# Mutational analysis of a minibinder against a Campylobacterales DJ-1/PfpI family protein

Target, a DJ-1/PfpI family protein from Campylobacterales (possibly a single domain of it): MARVCVPLAKGFEEIEAVSLIDVMRRGGIDVVVAGVNEELVTGANGITLKADTDIKYVIADDLDMIVLPGGWDGTYALAENPTVQQLLKEMQAKEKIVGAICAAP

Starting minibinder, 94 residues: SLHLFAFEADSGQAIELPGKNGSVVLILINAEADVDAQLDAAERYLRRAARRSGRLLILLIYRGSDRQEVRVYEDVTLDEVDDVIDDFRRRVHR

Modelled complex:
């Protein structure tokens, strides 16, 4: 069974994030929602989600894929976070899948 | 490095994962490019995926400047792929 991390930072796009999580779970995929230093993560439109864990506890060896949801502020916050950067680097080094939904170039 | 992608008409790539009842396919249609070309390419991709797995769980996302469409299509077989794309195309163009 595939295991996928969906990291969330303040400013994430709720429709994209929830849709990714919901559909993957319906398909029987083990989805871990990881907050960035927050257990309760508020999206760009004011909806707050409770993460399953914090990104600092996510281990690349445990994952098949990491999928970044859209949202300008949320994506920017993820890209600047050193823990997220290290996890992405480890995923690539282990030849695991890194995907993203992008709102713009 | 981080790889960012949306479904591109030329590449025919999507995020596809093995699910419990067939593949899970995630597709973003980019409003800033030729939408109908992307949908045509998505249809070709989905047909290949349905041949491989028999059934698909599909998430289709369209994000335009003023609105978006998000649709989930469950238990999609090869014979139903054209109906799925036709339905989504109508919603995107309404």

The site combined a helical face of the target, running from Ile15 to Gly27, with neighbouring loops and strands that included Ile29, Met65 and Val98 to Ala100. On the helix, target Leu20, Val23 and Met24 formed a hydrophobic patch flanked by charged Glu16 and Arg26.

The starting binder covered this surface with four strands and nearby loops. Its Leu26, Leu57, Leu59 and Val72 lay against the helix, while its Ile15 and Leu17 met target Met65. Binder Arg63 and Glu74 formed salt bridges with target Glu16 and Arg26, respectively.

All structures and outcomes described here were computed, and none was confirmed by experiment. Each trial was made from the running best, initially the starting design, and compared with it.

## Trial 1. K20G/L28E/L59F

K20G/L28E/L59F is expected to reduce affinity greatly. Binder Lys20 had made a backbone hydrogen bond with target Gly27, Leu28 had grazed target Ile101, and Leu59 had rested on the helix. The variant could not be placed reliably. A looser loop, a carboxylate near nonpolar surface or a bulky ring could each have been responsible.

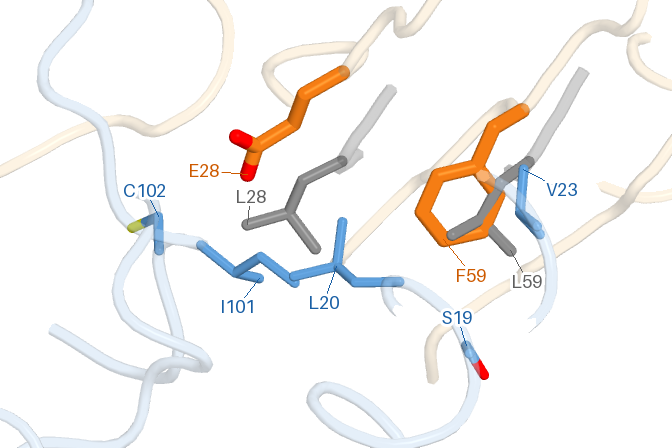
L59F and L28E near target Ser19, Leu20, Val23 and Ile101, with old side chains gray, new ones orange and target residues blue. The close-ups each come from a single predicted structure, whose polar contacts are dashed; some don't hold up in repeat predictions, and the text doesn't count them.

## Trial 2. L59W

L59W, in the third strand, is expected to reduce affinity. Tryptophan met target Ser19, Leu20 and Val23, as leucine had, but the binder shifted. Its Leu17 left target Met65, its Lys20 lost the hydrogen bond to target Gly27, and its Leu17 and Pro18 engaged target Ala2. Accommodating the indole probably cost contacts elsewhere.

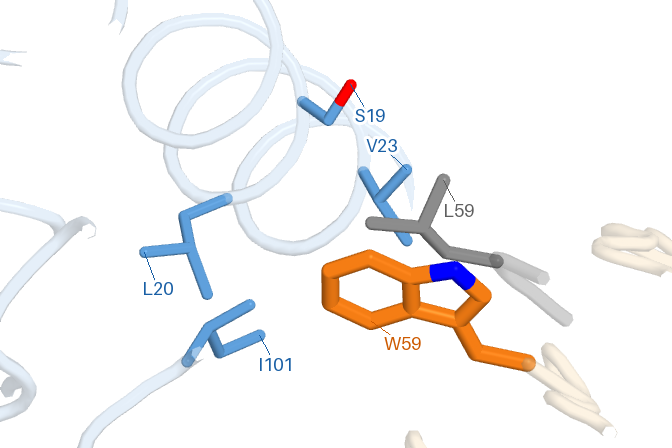
L59W with target Ser19, Leu20, Val23 and Ile101.

## Trial 3. Q68F

With Q68F, predicted affinity was essentially unchanged. Binder Gln68, in the fourth strand, had only brushed target Ile15 and Glu16, whereas phenylalanine lay against both and reached target Glu13. A ring may gain little at this partly acidic edge, and the mutation was not kept.

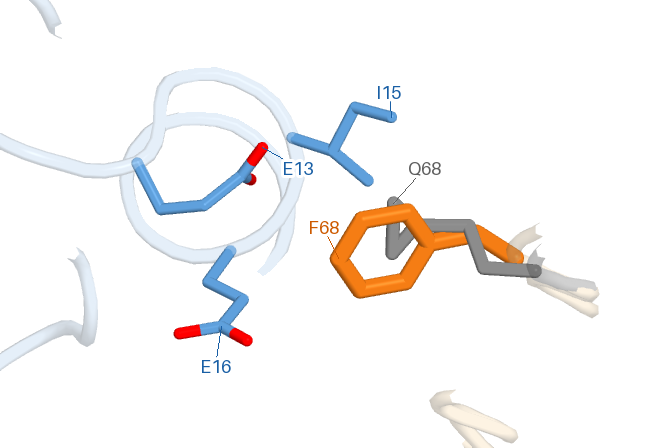
Q68F beside target Glu13, Ile15 and Glu16.

## Trial 4. I15F/L17Y/R63K

A large reduction in affinity is expected from I15F/L17Y/R63K. In the binder's first strand, Phe15 kept target Met65 and added Gly99, while Tyr17 kept target Ile29 but lost Met65. Binder Lys63 preserved the salt bridge to target Glu16 without arginine's hydrogen bond to the target Cys102 backbone. The binder also moved, perhaps crowded by the two rings, although no mutation was tested alone.

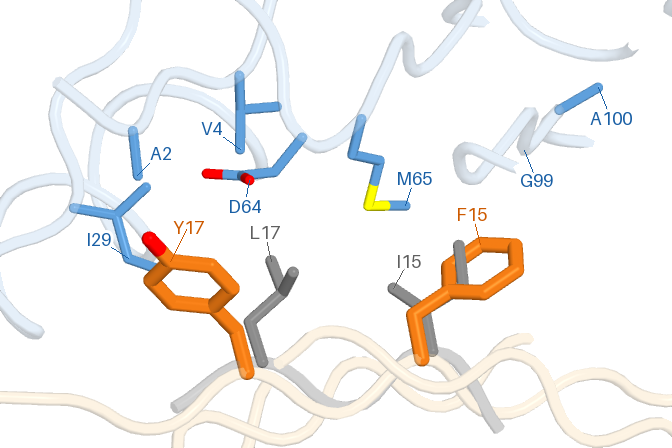
L17Y and I15F near target Ile29, Met65 and Gly99.

## Trial 5. L59I

L59I is expected to reduce affinity sharply. Leucine had fitted against target Ser19, Leu20 and Val23, but its isomer yielded no dependable binding geometry. Isoleucine branches closer to the backbone, so this patch appeared to select for shape as well as hydrophobicity.

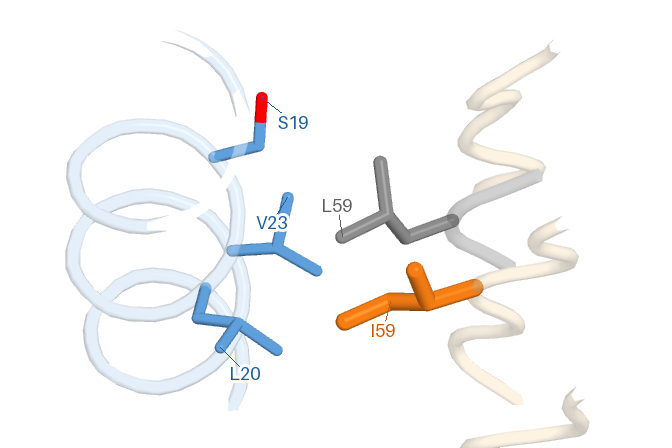
L59I with target Ser19, Leu20 and Val23.

## Trial 6. L59R

For L59R, affinity is expected to fall steeply. The arrangement of the complex became uncertain once arginine replaced the leucine facing target Leu20 and Val23. Burying a long, charged side chain against these nonpolar residues was probably costly.

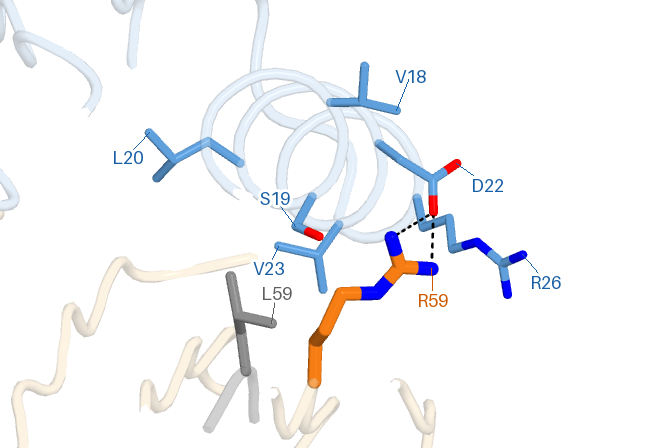
L59R near target Ser19, Leu20, Asp22, Val23 and Arg26.

## Trial 7. E8I

E8I is expected to enhance affinity, and it entered the running best. Neither glutamate nor isoleucine at this binder loop position touched the target consistently, so the contacts did not explain the gain.

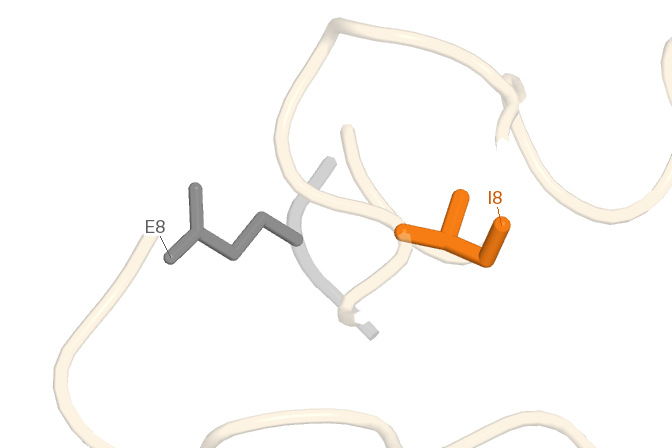
E8I, with no target residue close enough to be drawn.

## Trial 8. G19E

G19E, made on the E8I design, is expected to reduce affinity severely. Binder Gly19 had sat in a loop just touching target Gly27, and the variant had no reliable placement. The loop may need a backbone conformation that favors glycine, or may lack room for a charged side chain.

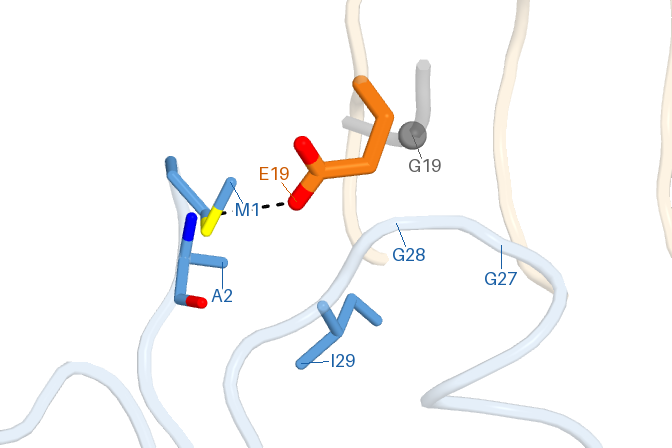
G19E near target Ala2, Gly27, Gly28 and Ile29.

## Trial 9. F5V/V24D/L59K

Together, F5V/V24D/L59K are expected to reduce affinity greatly. Binder Phe5 had skimmed target Val98 to Ala100, Val24 had met target Gly27 and Ile29, and Leu59 had covered the helix. No convincing complex emerged. Placing two charges in nonpolar packing positions was a plausible cause, though the individual effects were unresolved.

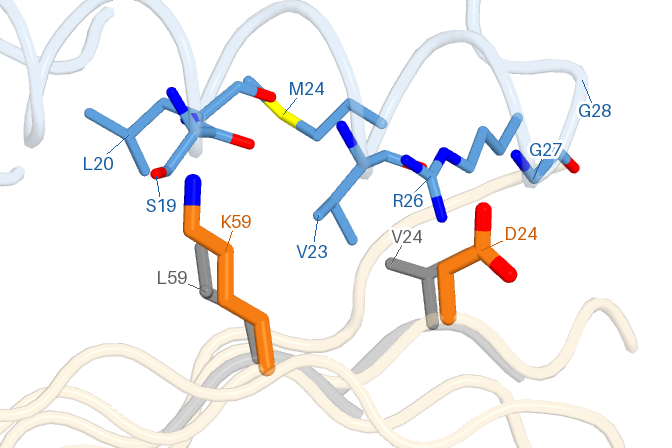
L59K and V24D, with the variant laid onto the earlier design's pose, near target Leu20, Val23 and Gly27.

## Trial 10. P18L/V72W/E74L

Much lower affinity is expected with P18L/V72W/E74L. Binder Pro18 had lightly touched target Ala2 and Ile29. In the fourth strand, Val72 had contacted target Val23, and Glu74 had paired with target Arg26. The variant's position was uncertain, but leucine cannot form that salt bridge, and tryptophan may have crowded the helix.

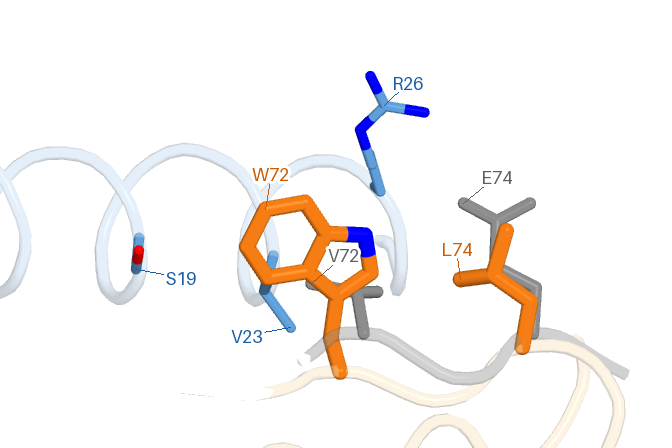
V72W and E74L with target Ser19, Val23 and Arg26.

## Trial 11. L2F/F5Y/L17R

L2F/F5Y/L17R is expected to reduce affinity by a wide margin. Neither new aromatic residue held a steady contact. Binder Arg17 exchanged leucine's packing against target Ile29 and Met65 for contact with target Ala2 and a salt bridge to target Asp64. The binder shifted, and its Ile15 also left target Met65. The new ion pair apparently could not make up for the disturbed packing.

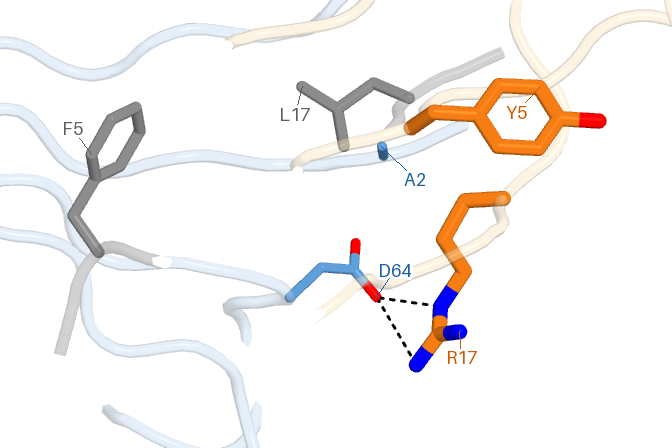
L17R and F5Y near target Ala2 and Asp64, with the old binder laid onto the new pose.

## Trial 12. L26I

In the second strand, L26I is expected to reduce affinity. The side chain switched from target Met24 to target Leu20, while binder Leu59 lost its own contact with that leucine. Binder Leu17 picked up target Met24, but the altered branching seemed to leave a poorer fit around the helix.

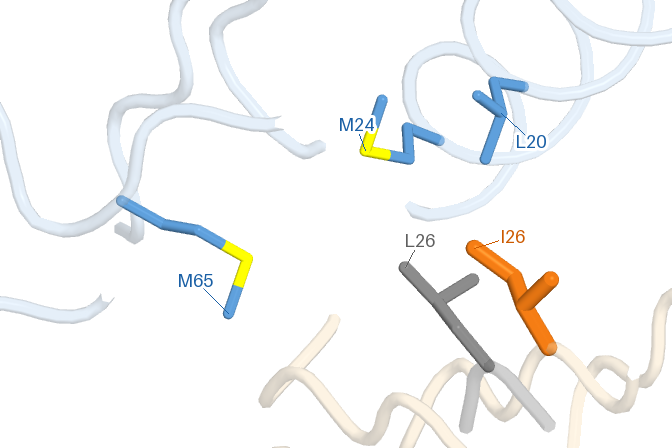
L26I among target Leu20, Met24 and Met65.

## Trial 13. I61M

Enhanced affinity is expected from I61M, which joined E8I in the running best. Binder Ile61, in the third strand, had scarcely reached target Ile101, whereas methionine lay against both Ile101 and Glu16 of the target. Its longer, flexible side chain plausibly filled the space between them. Elsewhere, binder Leu2 gained target Ala79 and binder Ile15 gained target Ile97, while binder Val70 lost target Ile15.

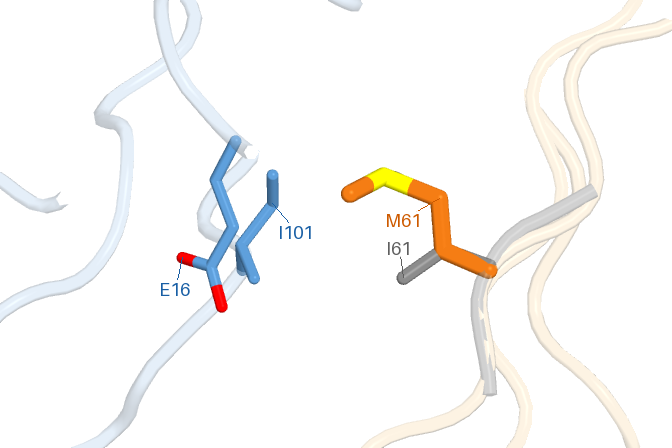
I61M with target Glu16 and Ile101.

## Trial 14. S1E/L2I/L59E

S1E/L2I/L59E is expected to reduce affinity strongly. In a shifted complex, binder Glu1 approached the like charge of target Asp64, and Ile2 lost leucine's contact with target Ala79. Binder Glu59 formed a hydrogen bond with target Ser19 and kept target Val23, but lost Leu20. That bond may not have repaid the cost of stripping water from a carboxylate.

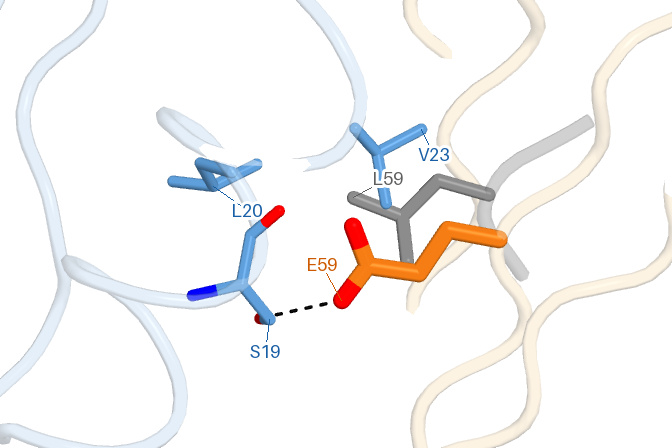
L59E with target Ser19, Leu20 and Val23.

## Trial 15. L2P/I15V/R63K

The combination L2P/I15V/R63K is expected to enhance affinity, and all three mutations were carried forward. Binder Pro2 gave up target Ala79, while the smaller Val15 retained target Met65 and Ile97. Binder Lys63 formed a salt bridge with target Glu16 and lay along target Ile101 and Cys102, all of which arginine by then only grazed. Binder Phe7 also gained target Met65. No single mutation could be credited, and R63K had also been part of the unfavorable combination in trial 4.

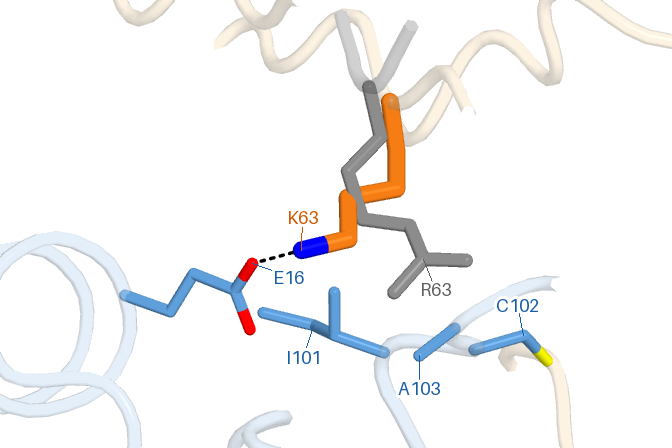
R63K near target Glu16, Ile101, Cys102 and Ala103.

## Trial 16. K63V

K63V is expected to leave affinity about the same, and lysine was retained. Valine kept target Ile101 but lost the Cys102 contact and the Glu16 salt bridge, while binder Gln68 gained target Ile15. The ion pair therefore appeared dispensable when nonpolar packing remained.

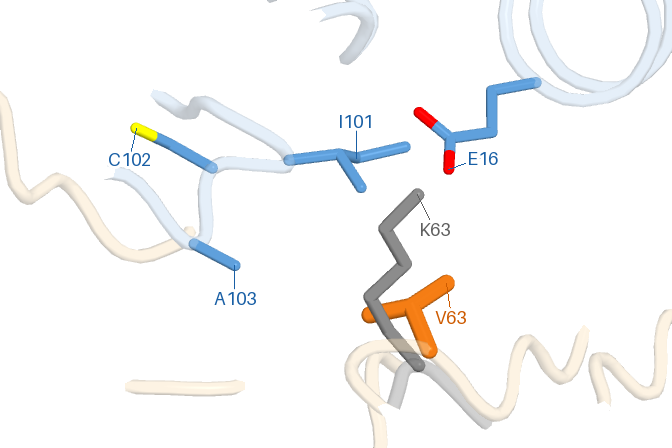
K63V near target Glu16, Ile101, Cys102 and Ala103.

## Trial 17. P18Q

No appreciable change in affinity is expected from P18Q, which was not adopted. A backbone hydrogen bond to target Ala2 replaced proline's packing there, consistent with glutamine having the amide hydrogen that proline lacks. Binder Lys20 gained a backbone hydrogen bond with target Gly28 but lost packing against target Gly27. These exchanges may have cancelled out.

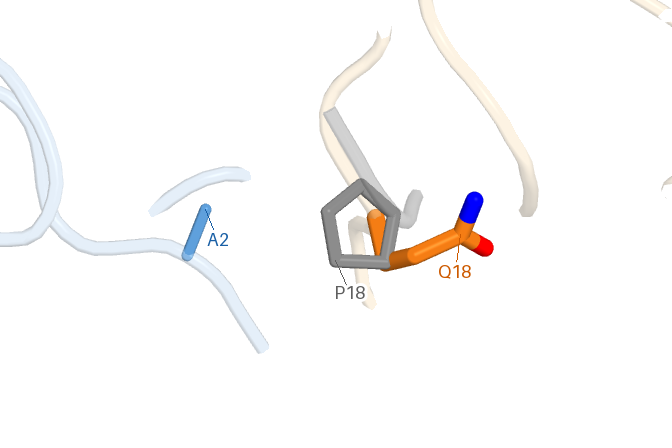
P18Q beside target Ala2.

## Trial 18. L57A

L57A is expected to reduce affinity. Binder Leu57, in the third strand, had covered target Val23 and Arg26, whereas alanine made no lasting contact. Binder Phe7 also lost target Val67. A methyl group was probably too short to cover this end of the helix.

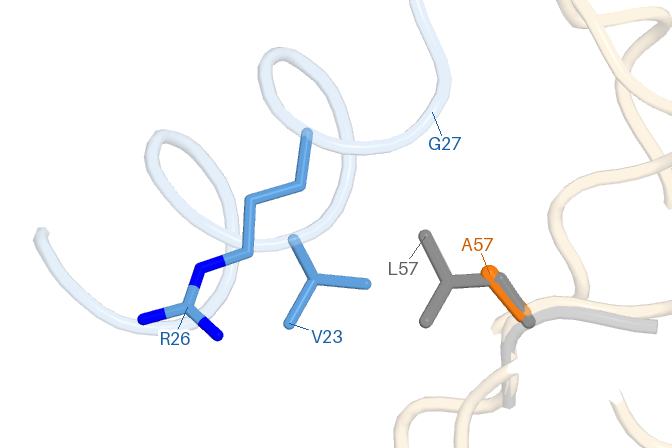
L57A with target Val23, Arg26 and Gly27.

## Trial 19. I8A/M61L/Q68D

I8A/M61L/Q68D left predicted affinity roughly level, so the running best stood. Binder Ala8 lost a marginal contact with target Ile97, Leu61 left target Glu16 and only brushed Ile101, and Asp68 sat near the like charge of target Glu16. These seemingly unfavorable changes did not account for the neutral result, which suggested that binder Ile8 and Met61 were not strictly required.

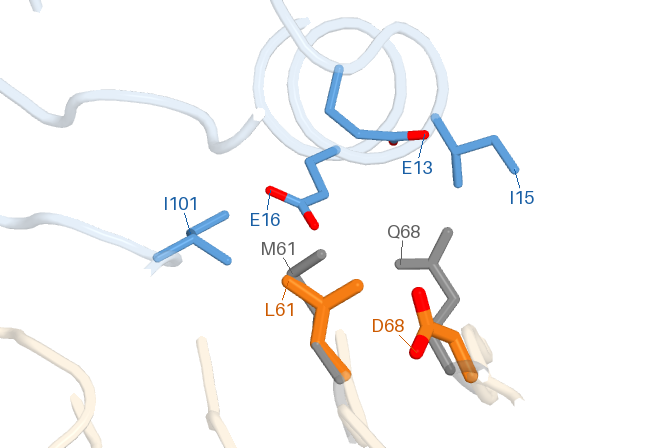
M61L and Q68D near target Glu13, Ile15, Glu16 and Ile101.

## Final design

The best design overall came from trial 15 and carried L2P/E8I/I15V/I61M/R63K. Together, these mutations are expected to enhance affinity greatly over the starting design, and the interface was predicted with confidence.

Final sequence: SPHLFAFIADSGQAVELPGKNGSVVLILINAEADVDAQLDAAERYLRRAARRSGRLLILLMYKGSDRQEVRVYEDVTLDEVDDVIDDFRRRVHR

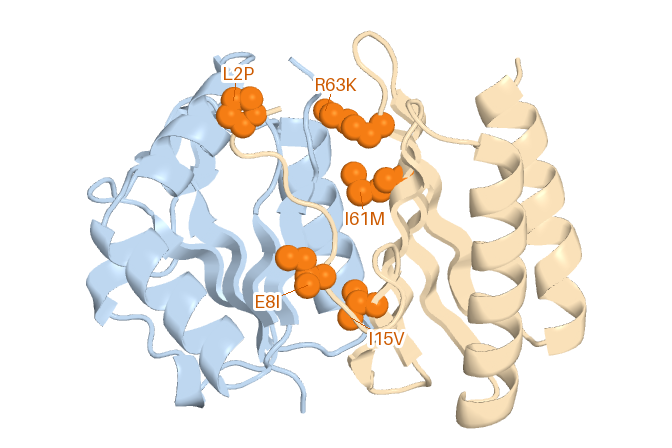
The whole final complex, with the target pale blue, the binder pale orange and side chains that differ from the start as orange spheres.

## What the target wants from a binder

The predictions favored closely fitted leucines over the target helix: binder Leu59 against target Ser19, Leu20 and Val23, Leu26 against target Met24, and Leu57 against target Val23 and Arg26. Every variant that replaced Leu59 fared worse, and even isoleucine was a poor substitute at positions 26 and 59.

Around this core, the favored designs kept aliphatic side chains at binder positions 15, 17 and 24, over target Ile29 and Met65. They also kept binder Val72 on target Val23 and binder Glu74 paired with target Arg26, although the evidence for these five positions came only from combined mutations. Near target Glu16 and Ile101, methionine was preferred to isoleucine at binder position 61, while position 63 accepted lysine or valine. Isoleucine was preferred to glutamate at binder position 8, without a clear structural reason.

The predictions argued against placing charge or large rings in the hydrophobic core, trimming binder Leu57 to alanine, or replacing binder Gly19 with glutamate. They favored preserving the shape of the core over adding contacts at edge positions 18 and 68.